An antibody Fv against a structural protein from Desulfonatronum sp. SC1

The binder covers a mostly helical surface of this Desulfonatronum structural protein, where a patch of methionine, valine and aromatic side chains is bordered by polar and charged residues. Every structure and outcome here is computed, and none has been measured.

Target sequence: MHQNNTDGIFEQFSTFEYGLRAMIKQVKTDIDKGHNSIAKLISKYAPSKENTTENYIKYVAAQTGIDRNAGLVSTKTALRNLIKAMVRFENGQNYPVSDKQFEEAYKLL

Starting Fv: VH: EVQLQQSGPELVKPGASVKMSCKASGYTSRFNFMHWNKQSHGKSLEWIGYIFLLNEDAGYNHKFKGKATLTVDKSSSTAYMDVRTLTSEDSAVYYCGRRGIFVVEYWGQGTTLTVSS VL: DVLMTQTPLSLPVSLGDQASISCRSSQTLLDIDGNYFLEWYLQKPGQSPKLLIYKVSSRASGVPDRFSGSGSGTDFTLKISRVEAEDLGVYYCFQAFFLPLTFGGGTKLEIK

Predicted complex (target, then binder):
Amino acid sequence: MHQNNTDGIFEQFSTFEYGLRAMIKQVKTDIDKGHNSIAKLISKYAPSKENTTENYIKYVAAQTGIDRNAGLVSTKTALRNLIKAMVRFENGQNYPVSDKQFEEAYKLL
Amino acid sequence: EVQLQQSGPELVKPGASVKMSCKASGYTSRFNFMHWNKQSHGKSLEWIGYIFLLNEDAGYNHKFKGKATLTVDKSSSTAYMDVRTLTSEDSAVYYCGRRGIFVVEYWGQGTTLTVSS
Amino acid sequence: DVLMTQTPLSLPVSLGDQASISCRSSQTLLDIDGNYFLEWYLQKPGQSPKLLIYKVSSRASGVPDRFSGSGSGTDFTLKISRVEAEDLGVYYCFQAFFLPLTFGGGTKLEIK
Repeated sequence: MHQNNTDGIFEQFSTFEYGLRAMIKQVKTDIDKGHNSIAKLISKYAPSKENTTENYIKYVAAQTGIDRNAGLVSTKTALRNLIKAMVRFENGQNYPVSDKQFEEAYKLL
Repeated sequence: EVQLQQSGPELVKPGASVKMSCKASGYTSRFNFMHWNKQSHGKSLEWIGYIFLLNEDAGYNHKFKGKATLTVDKSSSTAYMDVRTLTSEDSAVYYCGRRGIFVVEYWGQGTTLTVSS
Repeated sequence: DVLMTQTPLSLPVSLGDQASISCRSSQTLLDIDGNYFLEWYLQKPGQSPKLLIYKVSSRASGVPDRFSGSGSGTDFTLKISRVEAEDLGVYYCFQAFFLPLTFGGGTKLEIK
């Protein structure tokens, strides 16, 4: 959790936590609305270019150890594992999401 | 391999509004962010805000709240920025940039806005 | 807002020279994992900015190794070991950690 130092020069809300919160919130919402498998979820987010979508689904399934068609429930653990895999696929290995970063963003939901 | 194409230059009168666009091609996943930046002639860049392409969740630099509005056409992978109540201070080149939550690796070519009476 | 201060504002060089550009932030850019969210961009005349360095010292794809970044805390440096003509333009540091995201004022690298 970023600290808000009350001396007026540290109004802190890290861009990483804010952006990650937006991602978590949307994935949770989509699972709750019925896009409740890796295949359904990824197909919604990246519907173009069949090979790219398929590679994305395979990647997330492999990283999470969850079958691509298995029913998802939006638990904190499921969201953490999905988000870490999805962000790594989308952004490459240069900006991985750590468990600490996920926890801080999750608290902001 | 993402390419960002911005709409063409705009010449507008004070008091008007303008809507400019930024269209992504190549890898077009919507699980990502578009950032917008302003550069007045001869000056540095100012960050305007970001928008999550999937759902339009947006964050704004406080200096641009009420001035700029970010939107997304979910069907076309096109991000938009509306700038309202234009004055000469709004004359600038506006850039879109796409990347996850950290870096802007892909920049559009810029949209030049000139506000002149 | 985090203030990003660049020095010098203008840096005249001869081709082949070393160049060094400083950036100071008004507060630390260190995240809980020990990464500094400090970036460098080059904007050539008439072009969009282009990412050179992220996380202080990591070169973006296609950036030559004559560019190097260093620093910690609030003090950061971009070095160019041998300036080439394609390196001329305005360099910006940028902090990507606190909202609003902020750029430095720029350093113009030019022939003198």

Numbering is sequential along each chain. H: and L: mark the binder's heavy and light chains, and residues without a prefix belong to the target. At the start, the heavy chain surrounds Met23 and reaches Tyr45 and Glu90, while the light chain lies along Thr15, Tyr95 and Gln101. Each design is built on the current lead and compared with it.

1. H:p.Phe31Ile, in CDR-H1, is predicted to impair binding. The phenylalanine lies against Met23, Val27, Tyr45, Met86 and Glu90, whereas isoleucine reaches only Met23 and Tyr45. H:Phe33 and H:Phe52 also lose Met23, suggesting that the shorter, branched side chain underfills this largely hydrophobic site and loosens its neighbors.

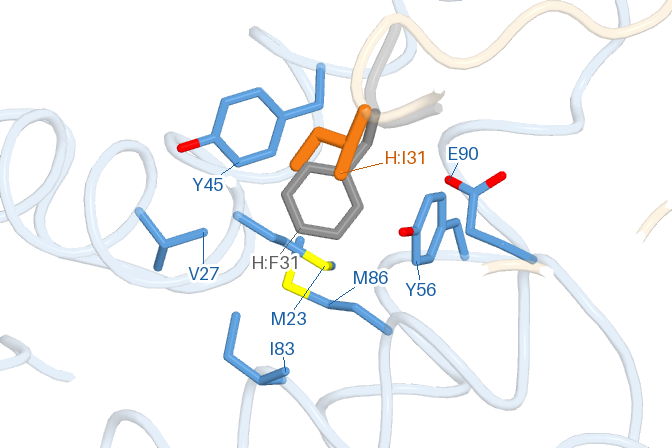
H:p.Phe31Ile beside Met23, Val27, Tyr45 and Met86, with the old side chain gray, the new one orange and target residues blue. The close-ups each come from a single predicted structure, whose polar contacts are dashed; the discussion ignores those that don't recur across predictions.

2. L:p.Phe37Tyr/p.Phe98Lys is also predicted to impair binding. In CDR-L1, the tyrosine gains contact with Phe16 and a hydrogen bond to Gln101; in CDR-L3, the lysine gives up Gln12 and only grazes Glu11. The binder shifts, bringing L:Asp31 near the like-charged Glu17 and breaking the backbone hydrogen bond between H:Arg30 and Tyr45, which may outweigh the gains.

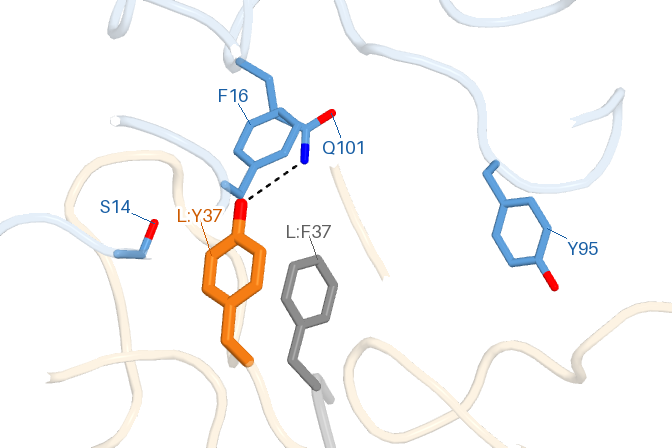
L:p.Phe37Tyr with Phe16, Tyr95 and Gln101.

3. With H:p.Tyr27Trp, in CDR-H1, the prediction is impaired binding. Tryptophan keeps Thr52 and Phe89, adds Ala46 and Tyr56, and hydrogen-bonds to Thr53, but loses the tyrosine's packing and hydrogen bond with Glu90. That polar anchor seems to be worth more than a larger ring.

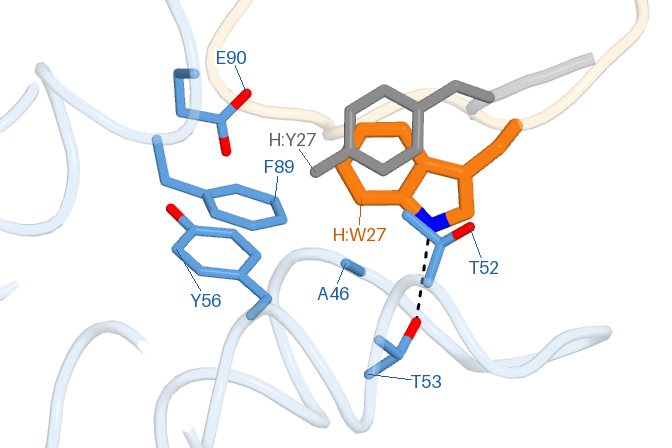
H:p.Tyr27Trp with Thr52, Thr53, Phe89 and Glu90.

4. H:p.Leu54Gln/L:p.Asp33Leu is predicted to impair binding severely. In the lead, the CDR-H2 leucine rests on Gln26 and Tyr45, and the CDR-L1 aspartate hydrogen-bonds to Ser98 and Gln101. Both substitutions reverse the local polarity, but the Fv cannot be placed reliably, leaving no new contacts to interpret.

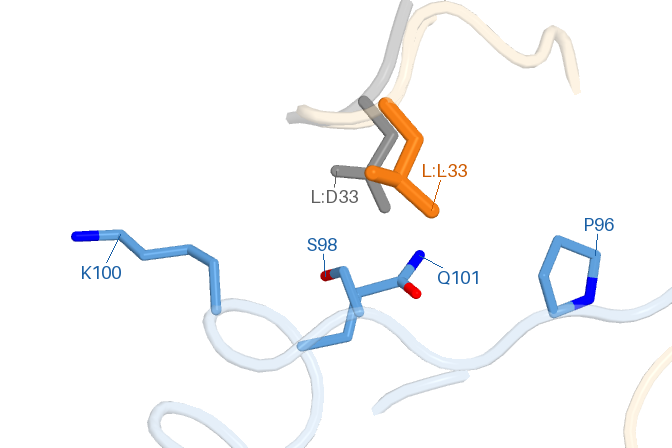
L:p.Asp33Leu near Ser98, Lys100 and Gln101.

5. H:p.Phe102Leu/L:p.Leu99Tyr leaves predicted binding essentially unchanged. The CDR-H3 leucine still meets Phe16 and Tyr95, and the CDR-L3 tyrosine still meets Thr15 and Tyr18. Both sites appear to accept either an aliphatic or an aromatic side chain. The starting Fv remains the lead.

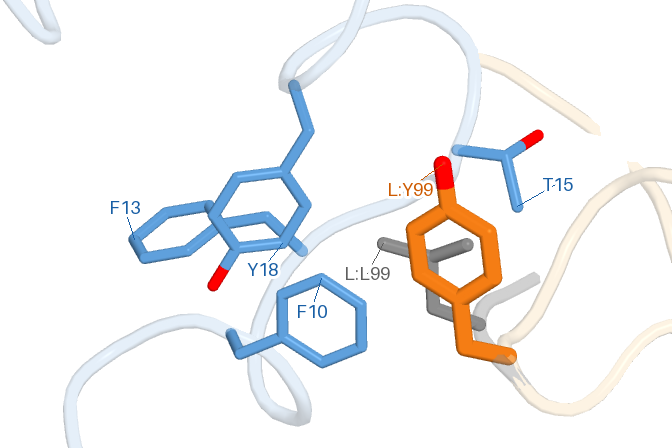
L:p.Leu99Tyr beside Thr15 and Tyr18.

6. For H:p.Phe31Tyr/L:p.Tyr54Ile, the predicted impairment is large, and no dependable complex emerges. One substitution adds a hydroxyl at the hydrophobic site by Met23 and Met86; the other removes a framework ring that lies against Tyr95. Either could be costly, and their effects cannot be separated.

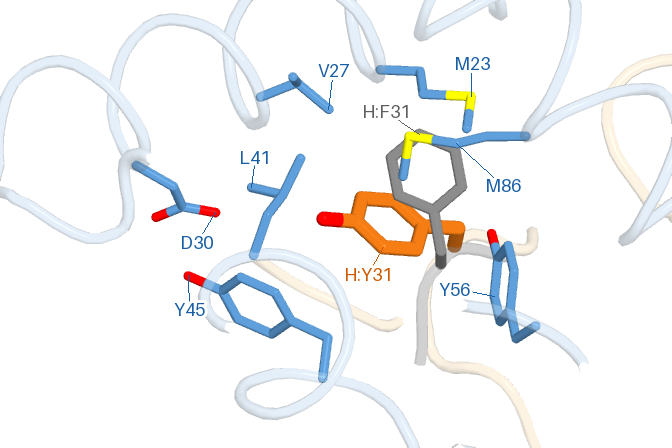
H:p.Phe31Tyr among Met23, Val27, Tyr45 and Met86.

7. H:p.Ser29Gly/p.Phe52Val is predicted to impair binding greatly. Glycine lacks the hydroxyl with which the CDR-H1 serine can bond to Glu90, and valine is much smaller than the CDR-H2 ring covering Ala22 and Met23. The binder's position becomes too uncertain to tell which loss matters more.

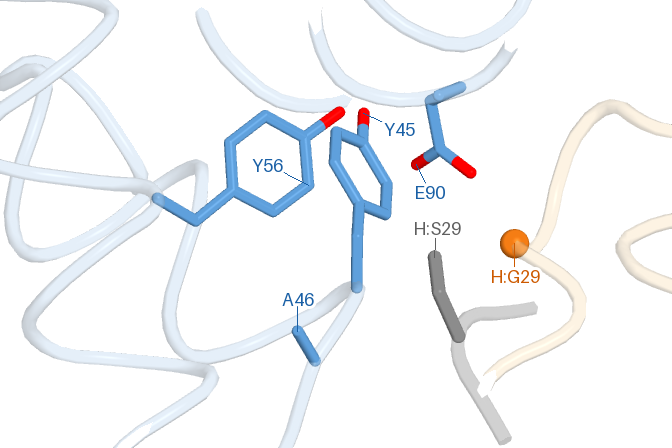
H:p.Ser29Gly near Tyr45 and Glu90.

8. H:p.Gly100Leu/p.Val104Ile/L:p.Ala96His is predicted to improve binding. In CDR-H3, glycine only brushed Asn91, whereas leucine fills the space against Met23, Val87, Glu90 and Asn91; H:Ile104, like the valine, makes no lasting contact. In CDR-L3, alanine hardly reached Thr15, but histidine bonds to it through the backbone, and both hydrogen-bonds to and leans on Tyr95. Better filling of these two gaps probably explains the gain, though the credit cannot be divided. All three substitutions are carried forward.

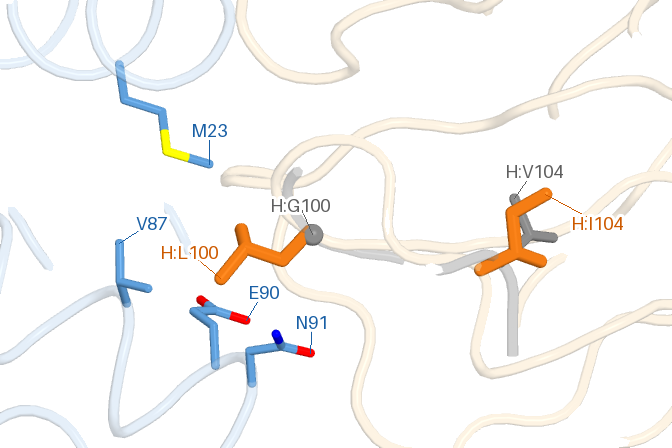
H:p.Gly100Leu/p.Val104Ile with Met23, Val87, Glu90 and Asn91.

9. H:p.Leu54Ala, in CDR-H2, is predicted to improve binding too. Alanine keeps Tyr45 and gives up Gln26, which H:Phe52 now contacts, while H:Tyr50 gains packing and a hydrogen bond with Tyr18. Although CDR-H3 loses some contacts, the smaller residue may let CDR-H2 settle more closely. This design becomes the current lead.

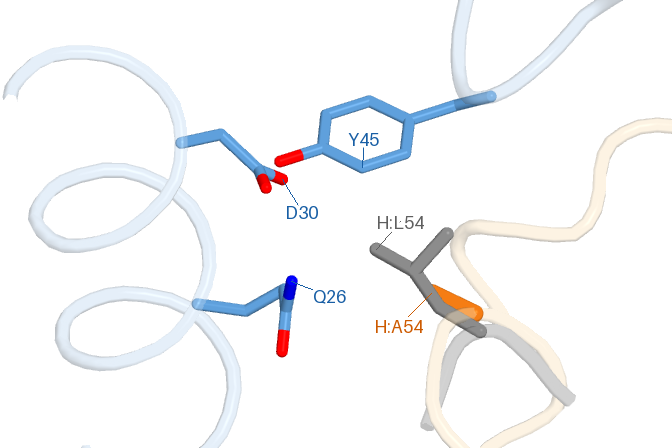
H:p.Leu54Ala beside Gln26 and Tyr45.

10. L:p.Tyr54Lys/p.Leu99Thr is expected to impair binding. The framework lysine touches Asn94 in place of Tyr95, and the CDR-L3 threonine keeps Thr15 but falls short of Tyr18, which H:Tyr50 also loses. Reduced nonpolar cover for these two target tyrosines is a plausible cause.

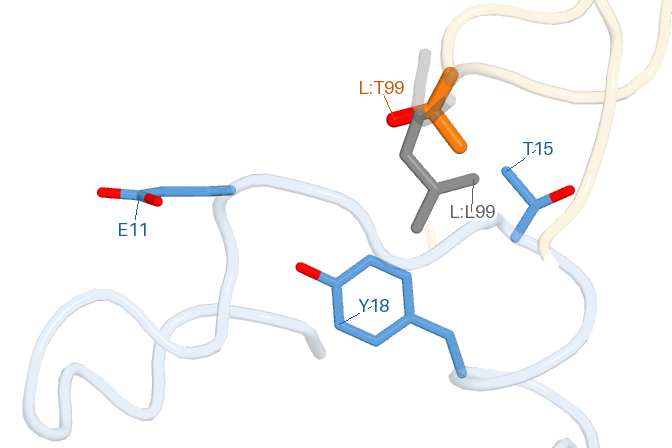
L:p.Leu99Thr near Thr15 and Tyr18.

11. H:p.Ala54His/p.Leu100Ile brings a large predicted impairment of binding. Histidine keeps Tyr45 and adds packing and a hydrogen bond with Gln26; isoleucine keeps the leucine's partners and reaches Val87. However, H:Tyr50 leaves Tyr18 and H:Phe33 leaves Met23. Renewed bulk in CDR-H2 may unseat the loop, but the contacts hardly account for so large a drop.

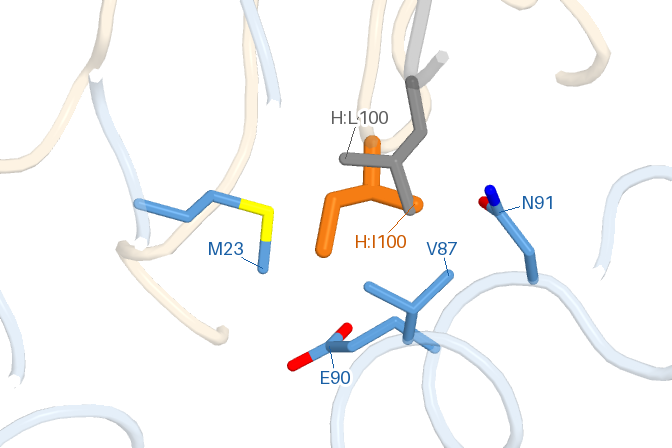
H:p.Leu100Ile against Met23, Val87, Glu90 and Asn91.

12. H:p.Ile101Trp/p.Phe102Tyr/L:p.Phe98Tyr is predicted to impair binding sharply. In CDR-H3, tryptophan adds Gly19 to the isoleucine's Phe16, Leu20 and Met23, and tyrosine retains Phe16 and Tyr95 while bonding to Gln101. L:Tyr98 stays as marginal as the phenylalanine. H:Tyr50 again loses Tyr18; crowding by tryptophan is possible, though the contacts leave the severity unexplained.

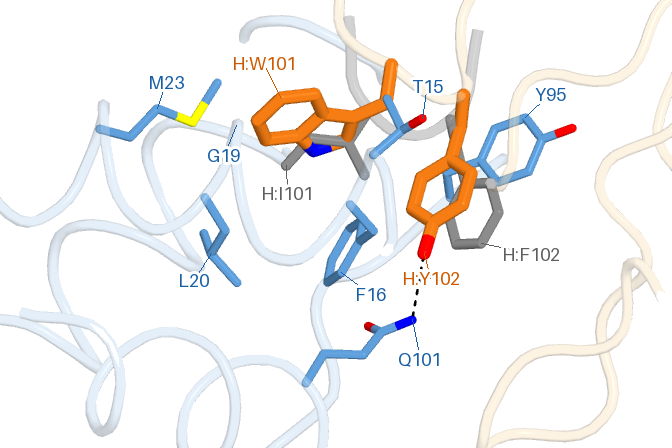
H:p.Ile101Trp/p.Phe102Tyr with Phe16, Gly19, Leu20, Met23 and Gln101.

13. With H:p.Tyr27Leu/p.Asn55Leu/L:p.Asn35Tyr, predicted binding is badly impaired, and no trustworthy placement is found. The leucine side chains cannot replace the hydrogen bonds from H:Tyr27 to Glu90 and from H:Asn55, in CDR-H2, to Gln26. The CDR-L1 tyrosine adds bulk where there was no stable contact. Losing the polar anchors is one possible explanation.

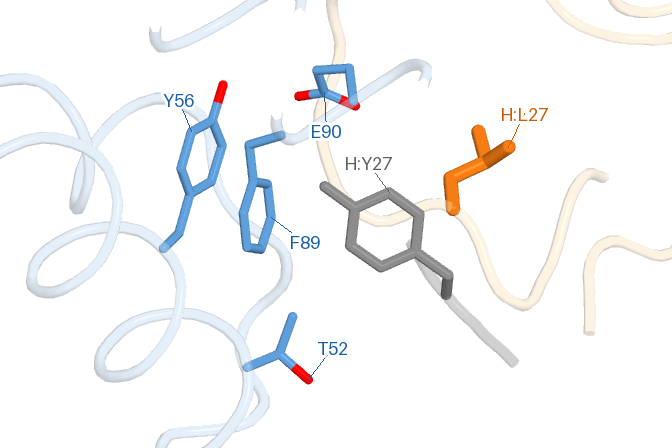
H:p.Tyr27Leu near Thr52, Phe89 and Glu90.

14. H:p.Phe52Leu/p.Ile104Tyr is likewise predicted to impair binding severely, with the Fv's position unresolved. Leucine replaces the ring spanning Ala22, Met23 and Gln26, and tyrosine enlarges a CDR-H3 residue that had no steady partner on the target. As in design 7, the ring may be missed, but neither design isolates it.

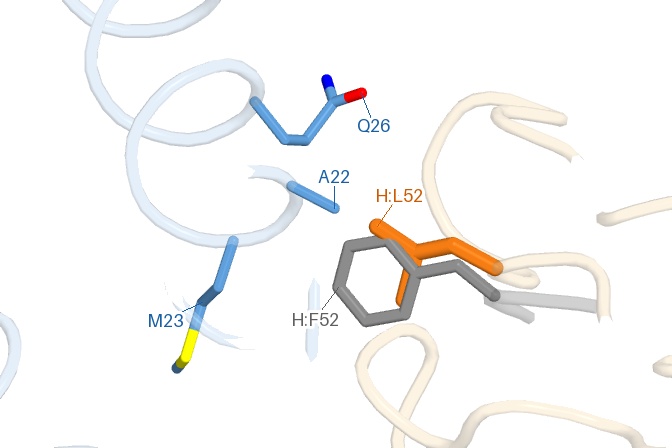
H:p.Phe52Leu beside Ala22, Met23 and Gln26.

15. H:p.Asn32Asp/p.Leu100Asp is predicted to impair binding heavily. H:Asp100 keeps only Asn91, losing Met23 and Glu90, and H:Asp32, in CDR-H1, loses the asparagine's faint contact with Glu90. The hydrogen bonds from H:Tyr27 to Glu90 and H:Arg30 to Tyr45 also disappear. Two new carboxylates probably suit neither the hydrophobic patch nor the acidic Glu90.

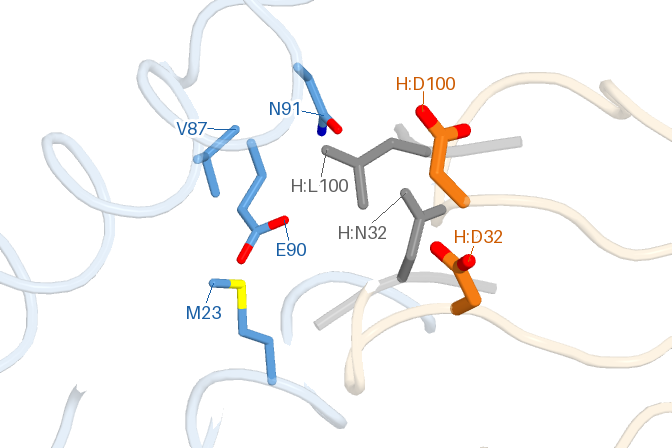
H:p.Asn32Asp/p.Leu100Asp near Met23, Val87, Glu90 and Asn91.

16. H:p.Ile101Leu/L:p.Asp33Leu makes no appreciable difference to predicted binding and is not kept. H:Leu101 retains Phe16 and Met23, exchanging Leu20 for Gly19 and Val87. L:Leu33 gives up hydrogen bonds to Ser98 and Gln101 but lies against Lys100 and Gln101. Those bonds seem dispensable here, which casts suspicion on H:Gln54 in design 4, although the background differs.

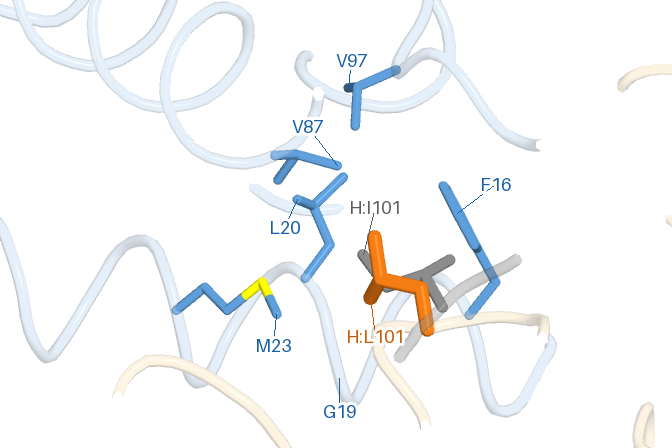
H:p.Ile101Leu among Phe16, Gly19, Leu20, Met23 and Val87.

17. L:p.Phe97His/p.Phe98Lys, in CDR-L3, is predicted to improve binding. Histidine loses the packing on Ser14 but preserves the backbone hydrogen bond with Thr15. Lysine bonds to the backbone of Glu11, where phenylalanine merely skimmed Phe13 and Thr15. H:Asp57 gains a salt bridge with Arg21, while H:Tyr50 loses its hydrogen bond to Tyr18. Polar residues may suit this edge better, though the same lysine accompanied a loss in design 2, so context appears to matter. Both enter the lead.

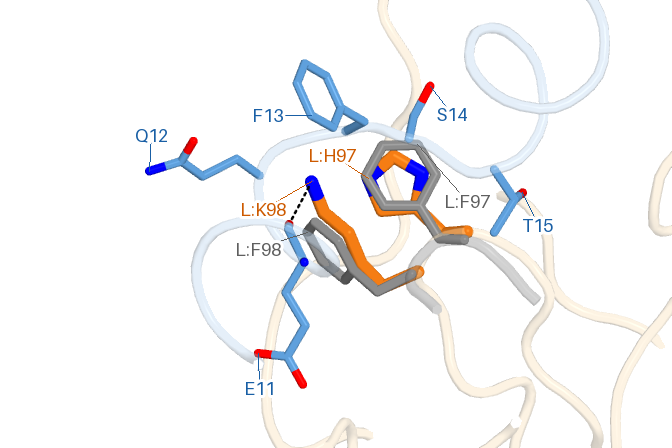
L:p.Phe97His/p.Phe98Lys along Glu11, Ser14 and Thr15.

18. H:p.Phe31Leu/p.Asn32Gln/L:p.Phe37Tyr leaves predicted binding about level. Leucine keeps Met23 and Tyr45 and adds Gln26, but loses Val27, Ile83, Met86 and Glu90. The longer glutamine hydrogen-bonds to Glu90, which asparagine scarcely reached, and tyrosine keeps Phe16 and Tyr95 while bonding to Gln101. The new bonds may offset the poorer filling, and the lead stands.

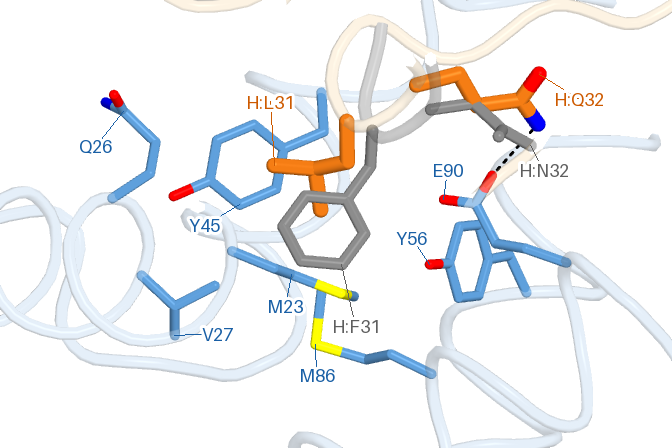
H:p.Phe31Leu/p.Asn32Gln with Met23, Gln26, Tyr45, Met86 and Glu90.

The best overall is design 17, carrying H:p.Leu54Ala/p.Gly100Leu/p.Val104Ile and L:p.Ala96His/p.Phe97His/p.Phe98Lys. Its interface is modelled with confidence, and it is predicted to bind far better than the starting Fv.

Final Fv: VH: EVQLQQSGPELVKPGASVKMSCKASGYTSRFNFMHWNKQSHGKSLEWIGYIFLANEDAGYNHKFKGKATLTVDKSSSTAYMDVRTLTSEDSAVYYCGRRLIFVIEYWGQGTTLTVSS VL: DVLMTQTPLSLPVSLGDQASISCRSSQTLLDIDGNYFLEWYLQKPGQSPKLLIYKVSSRASGVPDRFSGSGSGTDFTLKISRVEAEDLGVYYCFQHHKLPLTFGGGTKLEIK

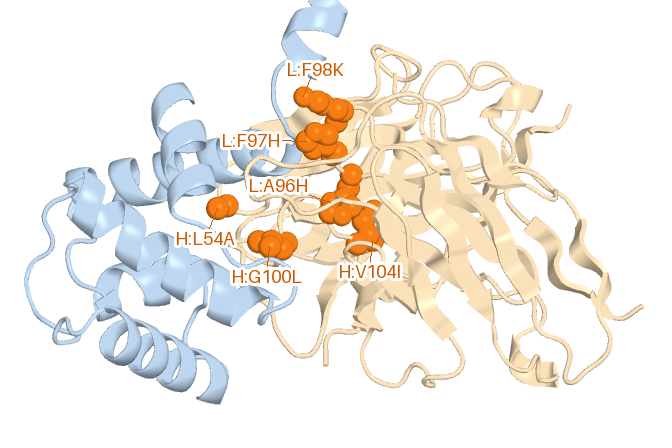
The final complex, with the target pale blue, the binder pale orange and side chains that differ from the start as orange spheres.

The predictions favor a well-filled hydrophobic center around Met23: phenylalanine at H:31 and H:52, leucine at H:100, and isoleucine or leucine at H:101. Beside it, they prefer a small alanine at H:54 and hydrogen-bonding side chains at the rim, with H:Tyr27 and H:Ser29 facing Glu90 and H:Asn55 facing Gln26.

On the light chain, they favor H-bonding histidine at L:96 and tyrosine at L:54 against Tyr95, a sizeable side chain at L:99 to reach Tyr18, and the polar pair L:His97 and L:Lys98 along the stretch from Glu11 to Thr15. Many of these preferences come from combined substitutions and are correspondingly tentative.

They argue against isoleucine at H:31, tryptophan at H:27, acidic residues near Glu90, and added bulk at H:54 or H:101. Extra contacts alone are a poor guide, since several designs gain them and are still predicted to bind less well.